Engineer: The binder covers a surface of helices and loops, with a little strand, on bacterial adenosylcobinamide kinase. That surface mixes hydrophobic side chains with charged and polar ones.

The target sequence: MPNVIYVTGGARSGKSTFALQLSARYDKRVFLATAEPFDNEMQWRIGKHQEERGEQFTTVEEPLYLDQALRKLPTGTGVVLLDCLTVWAGNLMHYFEEKGEGEIDRVIECFLDVLRHPPCDIILVSNEVGMGIVPENAMARRFRDRAGIINQKVASIATEAWLLCSGLPLKLK

The starting 65-residue minibinder: GPTVEYVKKQMNDDERKYFRKLLSKISDKEVEGFYDYVFNTIGDDDDRWISVKKFLRLLERFINA

Computed backbone of the complex, before any changes:
């Protein structure tokens, strides 16, 4: 059974660096980016980060249908580093707002089904957004709640879970 | 933060005028809440970014929520 490793923390906690370190033992790696495509003026900044990850990673950009991306991995992929679930939650709410909560729930469950029987080891990065001040805006509260629920469901499936606190990893399970 | 400042610099004159119109509909405290929302939804990496189009649409939806 492949490992599902959940890595979470606050802003600037070192969680992305830790996830990269965990991936280092694998030969063929996929970086699954949930951030949307960017304009040409931002291309240089993102290209610099892709260059830092280098030739060890194939980058796949998928803001919505993570289950489909995980089913279409290059043959022989040893690990997927998914960065990040928090951005993914925001994408779902942004793009499926008019389709309703039922469609968002269905897309989430399709992803969770893949995590229960993953095609390879998966490292997922997320944020503990619920540890902050409760926002006054209703849209921001809905996002906070949705992101927290996704985190709980993913962490429940995970074989390992890590909290990054001030650059120090704490194993949760 | 740096992402918000970068997005503001990328706006053309029409986008900047529309941005100011949207901001006039909410208080300064609400604007801070919106910036926090943007940071939470685009990630916490030092290299995070958002397009002008998405930024303005999120603000529209934030105001109308």

Analyst: Every structure and binding effect here is computed, not measured. Each mutant is made from the best binder so far, the template, and compared with it.

Engineer: Binder K29 forms a salt bridge with target E136, while R61 bridges to target E97, hydrogen-bonds to H94 and touches M139. Is predicted binding preserved, improved or reduced following K29E with R61E?

Analyst: Greatly reduced, and the mutant has no reliable placement. Both new glutamates would face acidic partners, so repulsion is plausible, but their effects cannot be separated.

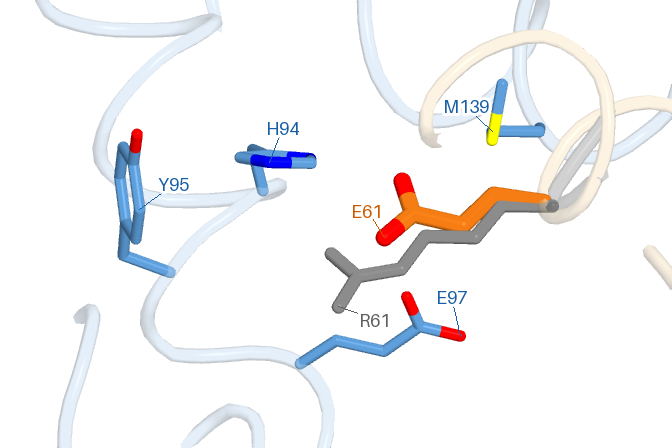
R61E overlaid on the template's pose, with the old side chain gray, the new one orange and target H94, Y95, E97 and M139 blue. Dashes in these pictures mark polar contacts in a single prediction; the description keeps to bonds found in a majority of the models.

Engineer: K29Y again replaces the partner of target E136, and D44H replaces an aspartate that touches target A11 and pairs with K15. Is the combination deleterious?

Analyst: Yes, it is predicted to be severely deleterious. No clear binding mode emerges, perhaps because both positions give up their charge pairing.

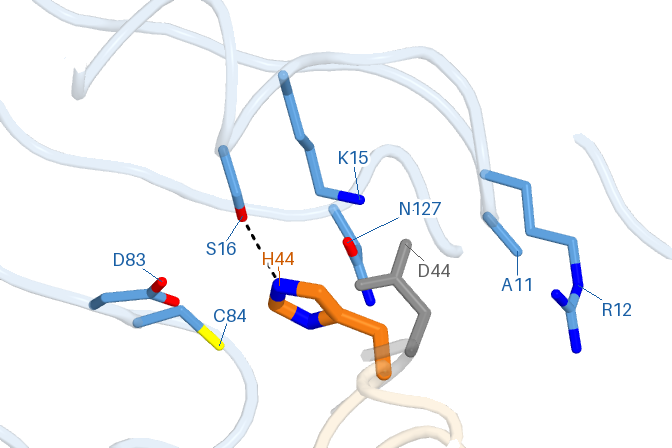
D44H among target residues including A11, R12 and K15.

Engineer: Binder L58 rests against target H94. Is the L58E version a better binder than the template?

Analyst: No, it is modelled as far poorer. Its position on the target is uncertain, so no contacts explain why glutamate fares badly in this template.

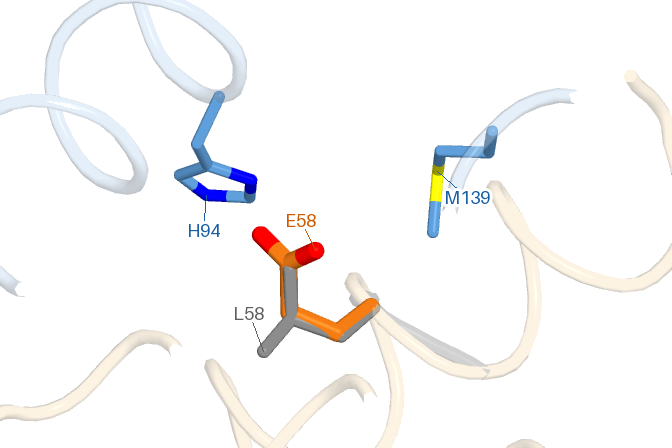
L58E overlaid on the template's pose, beside target H94 and M139.

Engineer: Binder D44 meets target A11 and K15, while F62 lies against target N137 and M139, with a backbone hydrogen bond to N137. How does binding fare following D44F with F62T?

Analyst: Predicted binding falls sharply, with no dependable pose. Losing the charge, the aromatic ring or both could be responsible.

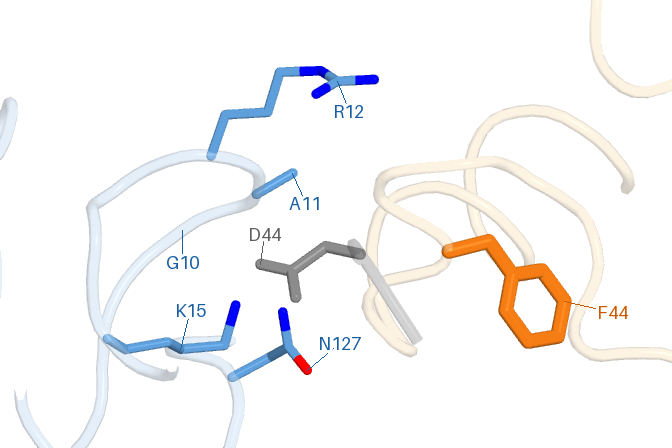
D44F near target A11, R12, K15 and N127.

Engineer: Is R61L deleterious? It replaces only the arginine that meets target H94, E97 and M139.

Analyst: Yes, strongly so in the prediction, which leaves the complex unsettled. Leucine can pack, but probably cannot replace arginine's reach, charge and hydrogen bonds.

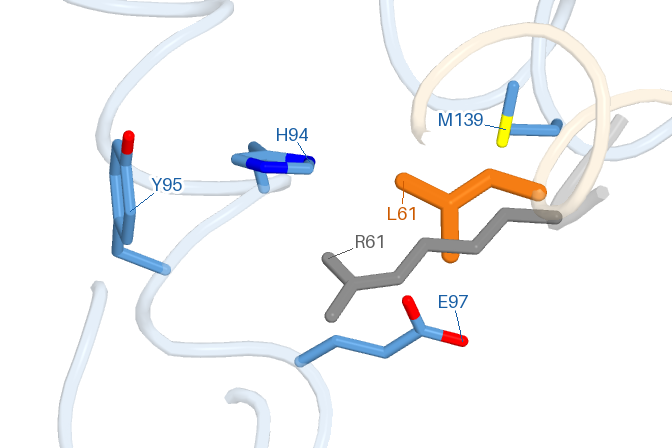
R61L overlaid on the template's pose, near target H94, E97 and M139.

Engineer: F62Q changes the ring lying against target N137 and M139. Does that make a better binder?

Analyst: No, a much poorer one is expected, and it cannot be placed with confidence. A polar amide likely substitutes badly for a broad hydrophobic face beside methionine.

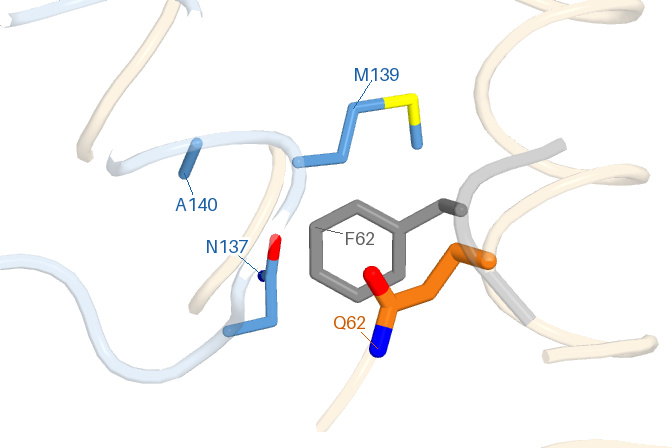
F62Q beside target N137, M139 and A140.

Engineer: Binder Q10 grazes target E41, and binder T41 sits against target G90 and F143. Do Q10F and T41L together preserve, improve or reduce binding?

Analyst: They reduce predicted binding, and the pose is uncertain. Leucine may fit less well than threonine there, but Q10F could also contribute.

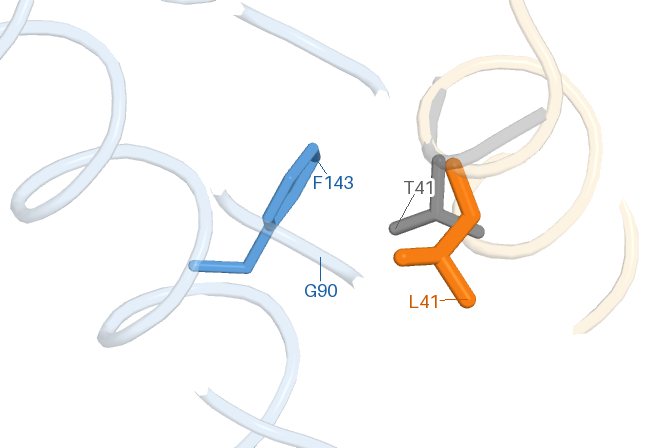
T41L beside target G90 and F143.

Engineer: Binder Y6 brushes target E41, and W49, in a binder loop, packs against target F38 and M42. Is Y6D with W49K deleterious?

Analyst: Yes, the computed loss is large, with no trustworthy arrangement of the complex. Taking tryptophan off a hydrophobic patch is a plausible cause, though Y6D also puts an acid near an acid.

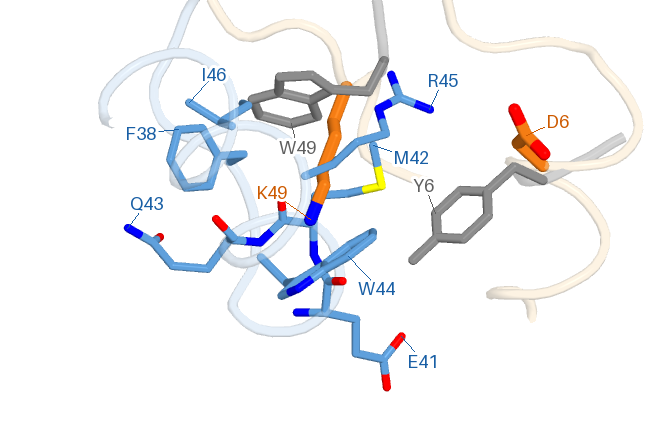
W49K and Y6D overlaid on the template's pose, near target F38, E41, M42 and R45.

Engineer: F62G removes the side chain that meets target N137 and M139. Does this version outperform the template?

Analyst: No, it is predicted to bind far worse, and its docking is unclear. As with glutamine, the ring's packing is probably missed, and glycine may also loosen the helix.

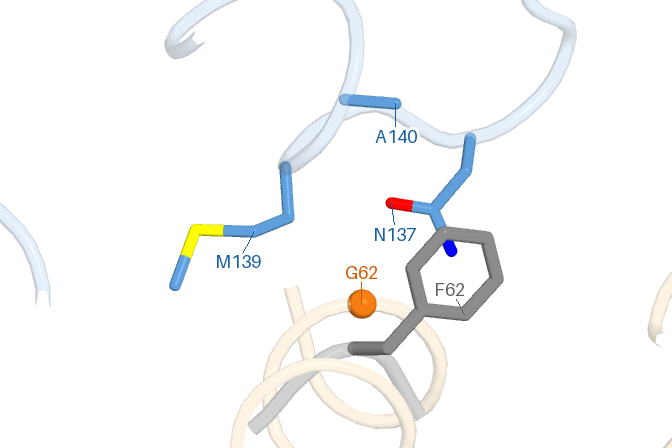
F62G beside target N137, M139 and A140.

Engineer: Binder loop residue D45 only skims target S16. What happens to binding following D45L?

Analyst: Modelled binding drops steeply, without a credible pose. So faint a contact does not explain the loss, although aspartate might support the loop's shape.

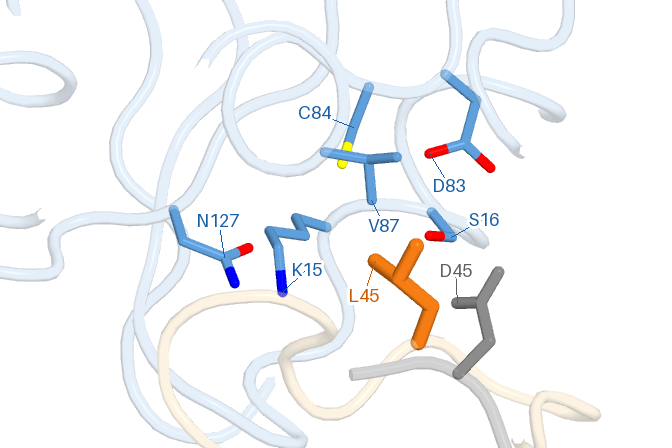
D45L near target K15, S16, D83 and V87.

Engineer: Binder F39 has no consistent target contact. K54 forms a salt bridge with target E36, hydrogen-bonds to N91 and touches H94. Is F39Y with K54R deleterious?

Analyst: No, it is predicted to be advantageous, and this mutant becomes the template. R54 keeps those contacts and adds a hydrogen bond to the backbone of target G90, while Y39 still makes no lasting contact. Arginine's extra hydrogen-bond donors offer a likely reason, but this pair does not isolate it.

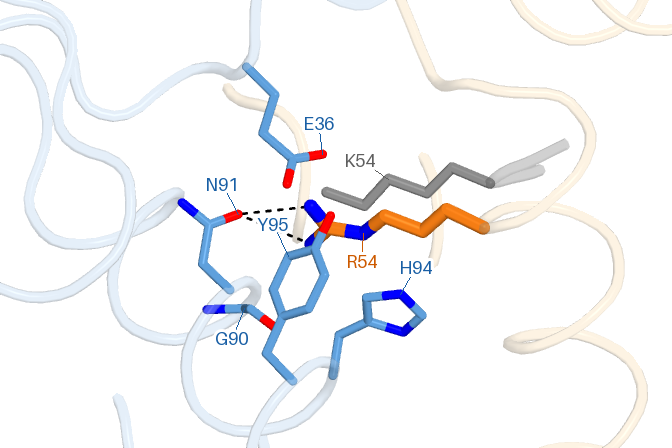
K54R among target E36, G90, N91 and H94.

Engineer: In this template, R61 lies against target E97 and M139 and forms a salt bridge with E97. Is the R61H version the better binder?

Analyst: No, it is expected to be poorer. Histidine keeps the packing but trades the salt bridge for a hydrogen bond, suggesting that a long, positive side chain suits this spot.

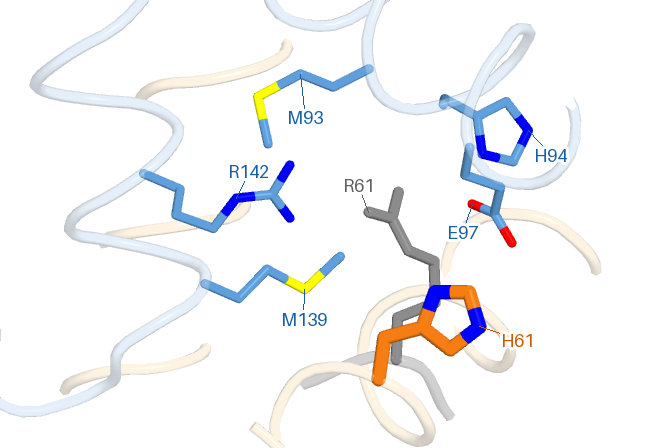
R61H near target H94, E97 and M139.

Engineer: The binder's terminal A65 touches target M139. Is binding preserved, improved or reduced following A65W?

Analyst: Heavily reduced in the model, which finds no convincing placement. Tryptophan may be too bulky where alanine fits.

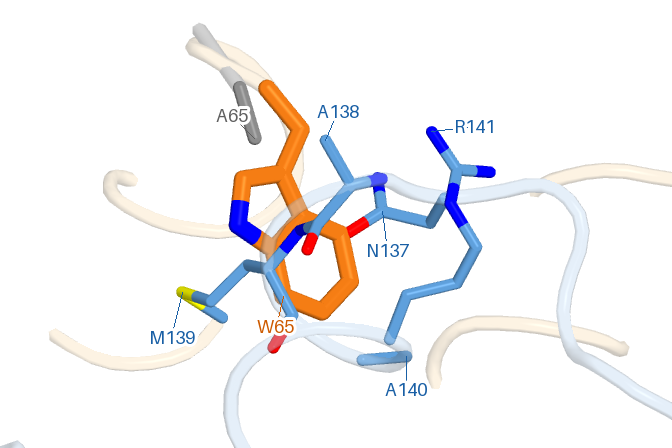
A65W overlaid on the template's pose, near target N137, M139 and R141.

Engineer: Binder I42 makes only glancing contact with target V87. Is I42L deleterious?

Analyst: No, it improves predicted binding and is carried forward. L42 still just grazes V87, but neighboring binder G43 gains a backbone hydrogen bond to target N127. The different branching may let the adjoining loop settle against the target.

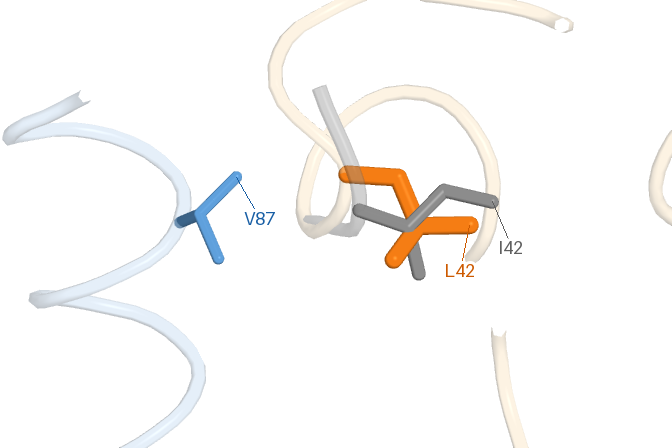
I42L beside target V87.

Engineer: Binder T41 now rests on target F143. Does T41M give a better binder?

Analyst: No, the two are about on par in the prediction, so the template keeps threonine. Methionine also meets F143, and its extra length apparently adds little.

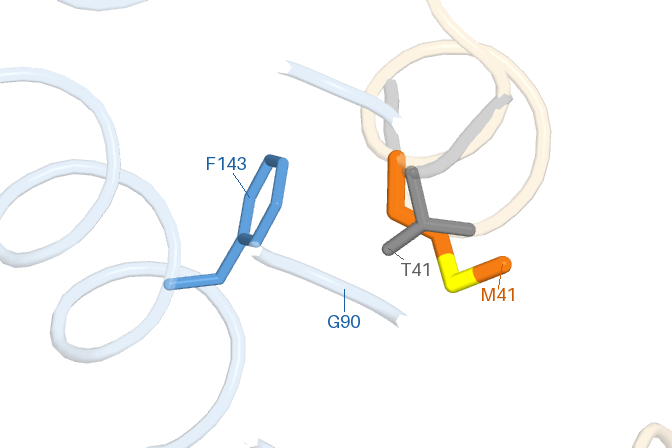
T41M beside target G90 and F143.

Engineer: T41L changes that same contact with target F143, and G43K replaces the glycine bonded to target N127. How does binding respond to the pair?

Analyst: Computed binding is greatly reduced. L41 touches target G90 and F143, and K43 touches N127 without the backbone hydrogen bond. Binder D44 leaves target A11, while D45 gains a salt bridge with target K15. The loop seems to rearrange unfavorably, though neither mutation can be blamed alone.

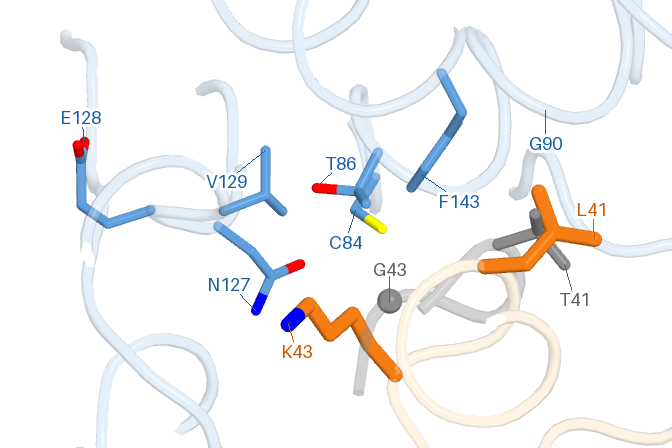
T41L and G43K near target G90, N127, V129 and F143.

Engineer: Binder L58 now only brushes target H94 and M139. Is L58E deleterious in this template?

Analyst: No, here it is predicted to be advantageous, and it joins the template. E58 hydrogen-bonds to H94 and packs against both residues. The same mutation fared far worse in the starting design, so the intervening changes may position glutamate to reach the histidine.

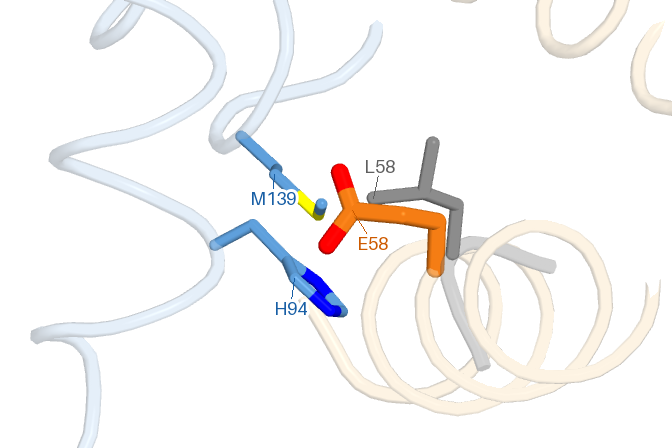
L58E beside target H94 and M139.

Engineer: Binder R54 engages target E36, N91, H94 and the backbone of G90. Is the R54K version a better binder?

Analyst: No, it is modelled as poorer, so arginine stays. Lysine keeps the other contacts but loses the bond to G90. This isolates a benefit of arginine, probably arising from that bond.

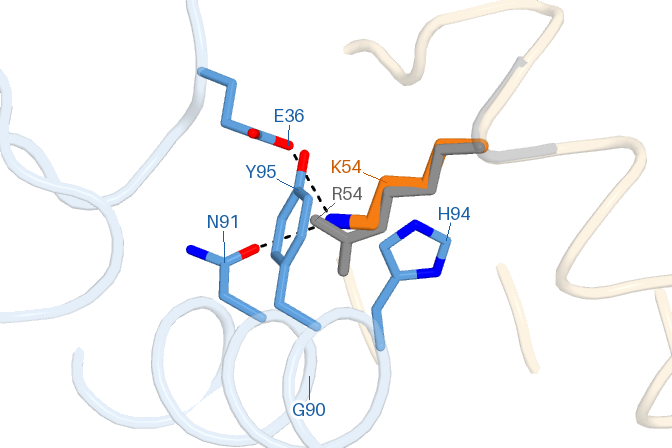
R54K among target E36, G90, N91 and H94.

Engineer: Which design ranks best overall?

Analyst: The one carrying F39Y, I42L, K54R and L58E, with a confidently modelled interface and far better predicted binding than the start.

Its sequence: GPTVEYVKKQMNDDERKYFRKLLSKISDKEVEGFYDYVYNTLGDDDDRWISVKRFLRELERFINA

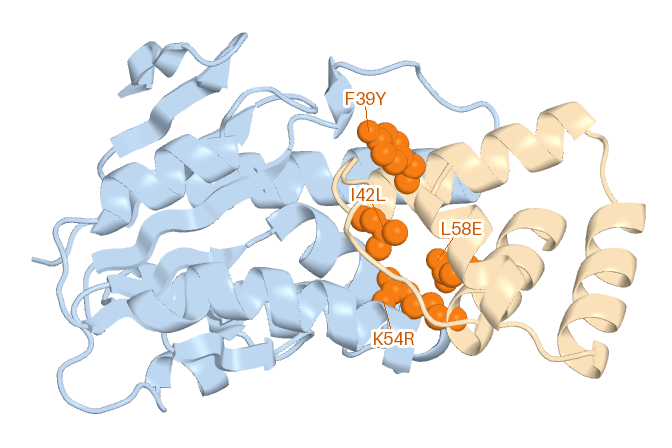
The whole final complex, with the target pale blue, the binder pale orange and the side chains that differ from the start as orange spheres.

Engineer: What does this target want from a binder?

Analyst: The predictions favor a polar network around target H94, supplied by the binder's fourth helix. That means arginine at 54 to reach target E36, G90 and N91, arginine at 61 beside target E97, and glutamate at 58, which helps only in the template already carrying Y39, L42 and R54.

They also favor aromatic packing, with the clearest support for F62 against target N137. W49 covers target F38 and M42 but is never changed alone, and Y37 covers target M139, A140 and F143 but is never varied. The best design also keeps K29 paired with target E136, and G43, next to L42, bonded to target N127. Binder position 41 accepts threonine or methionine.

The predictions argue against replacing R61, removing the ring at 62, putting leucine at 45 or placing a bulky tryptophan at 65. As position 58 shows, a mutation disfavored in one template can be favored in another.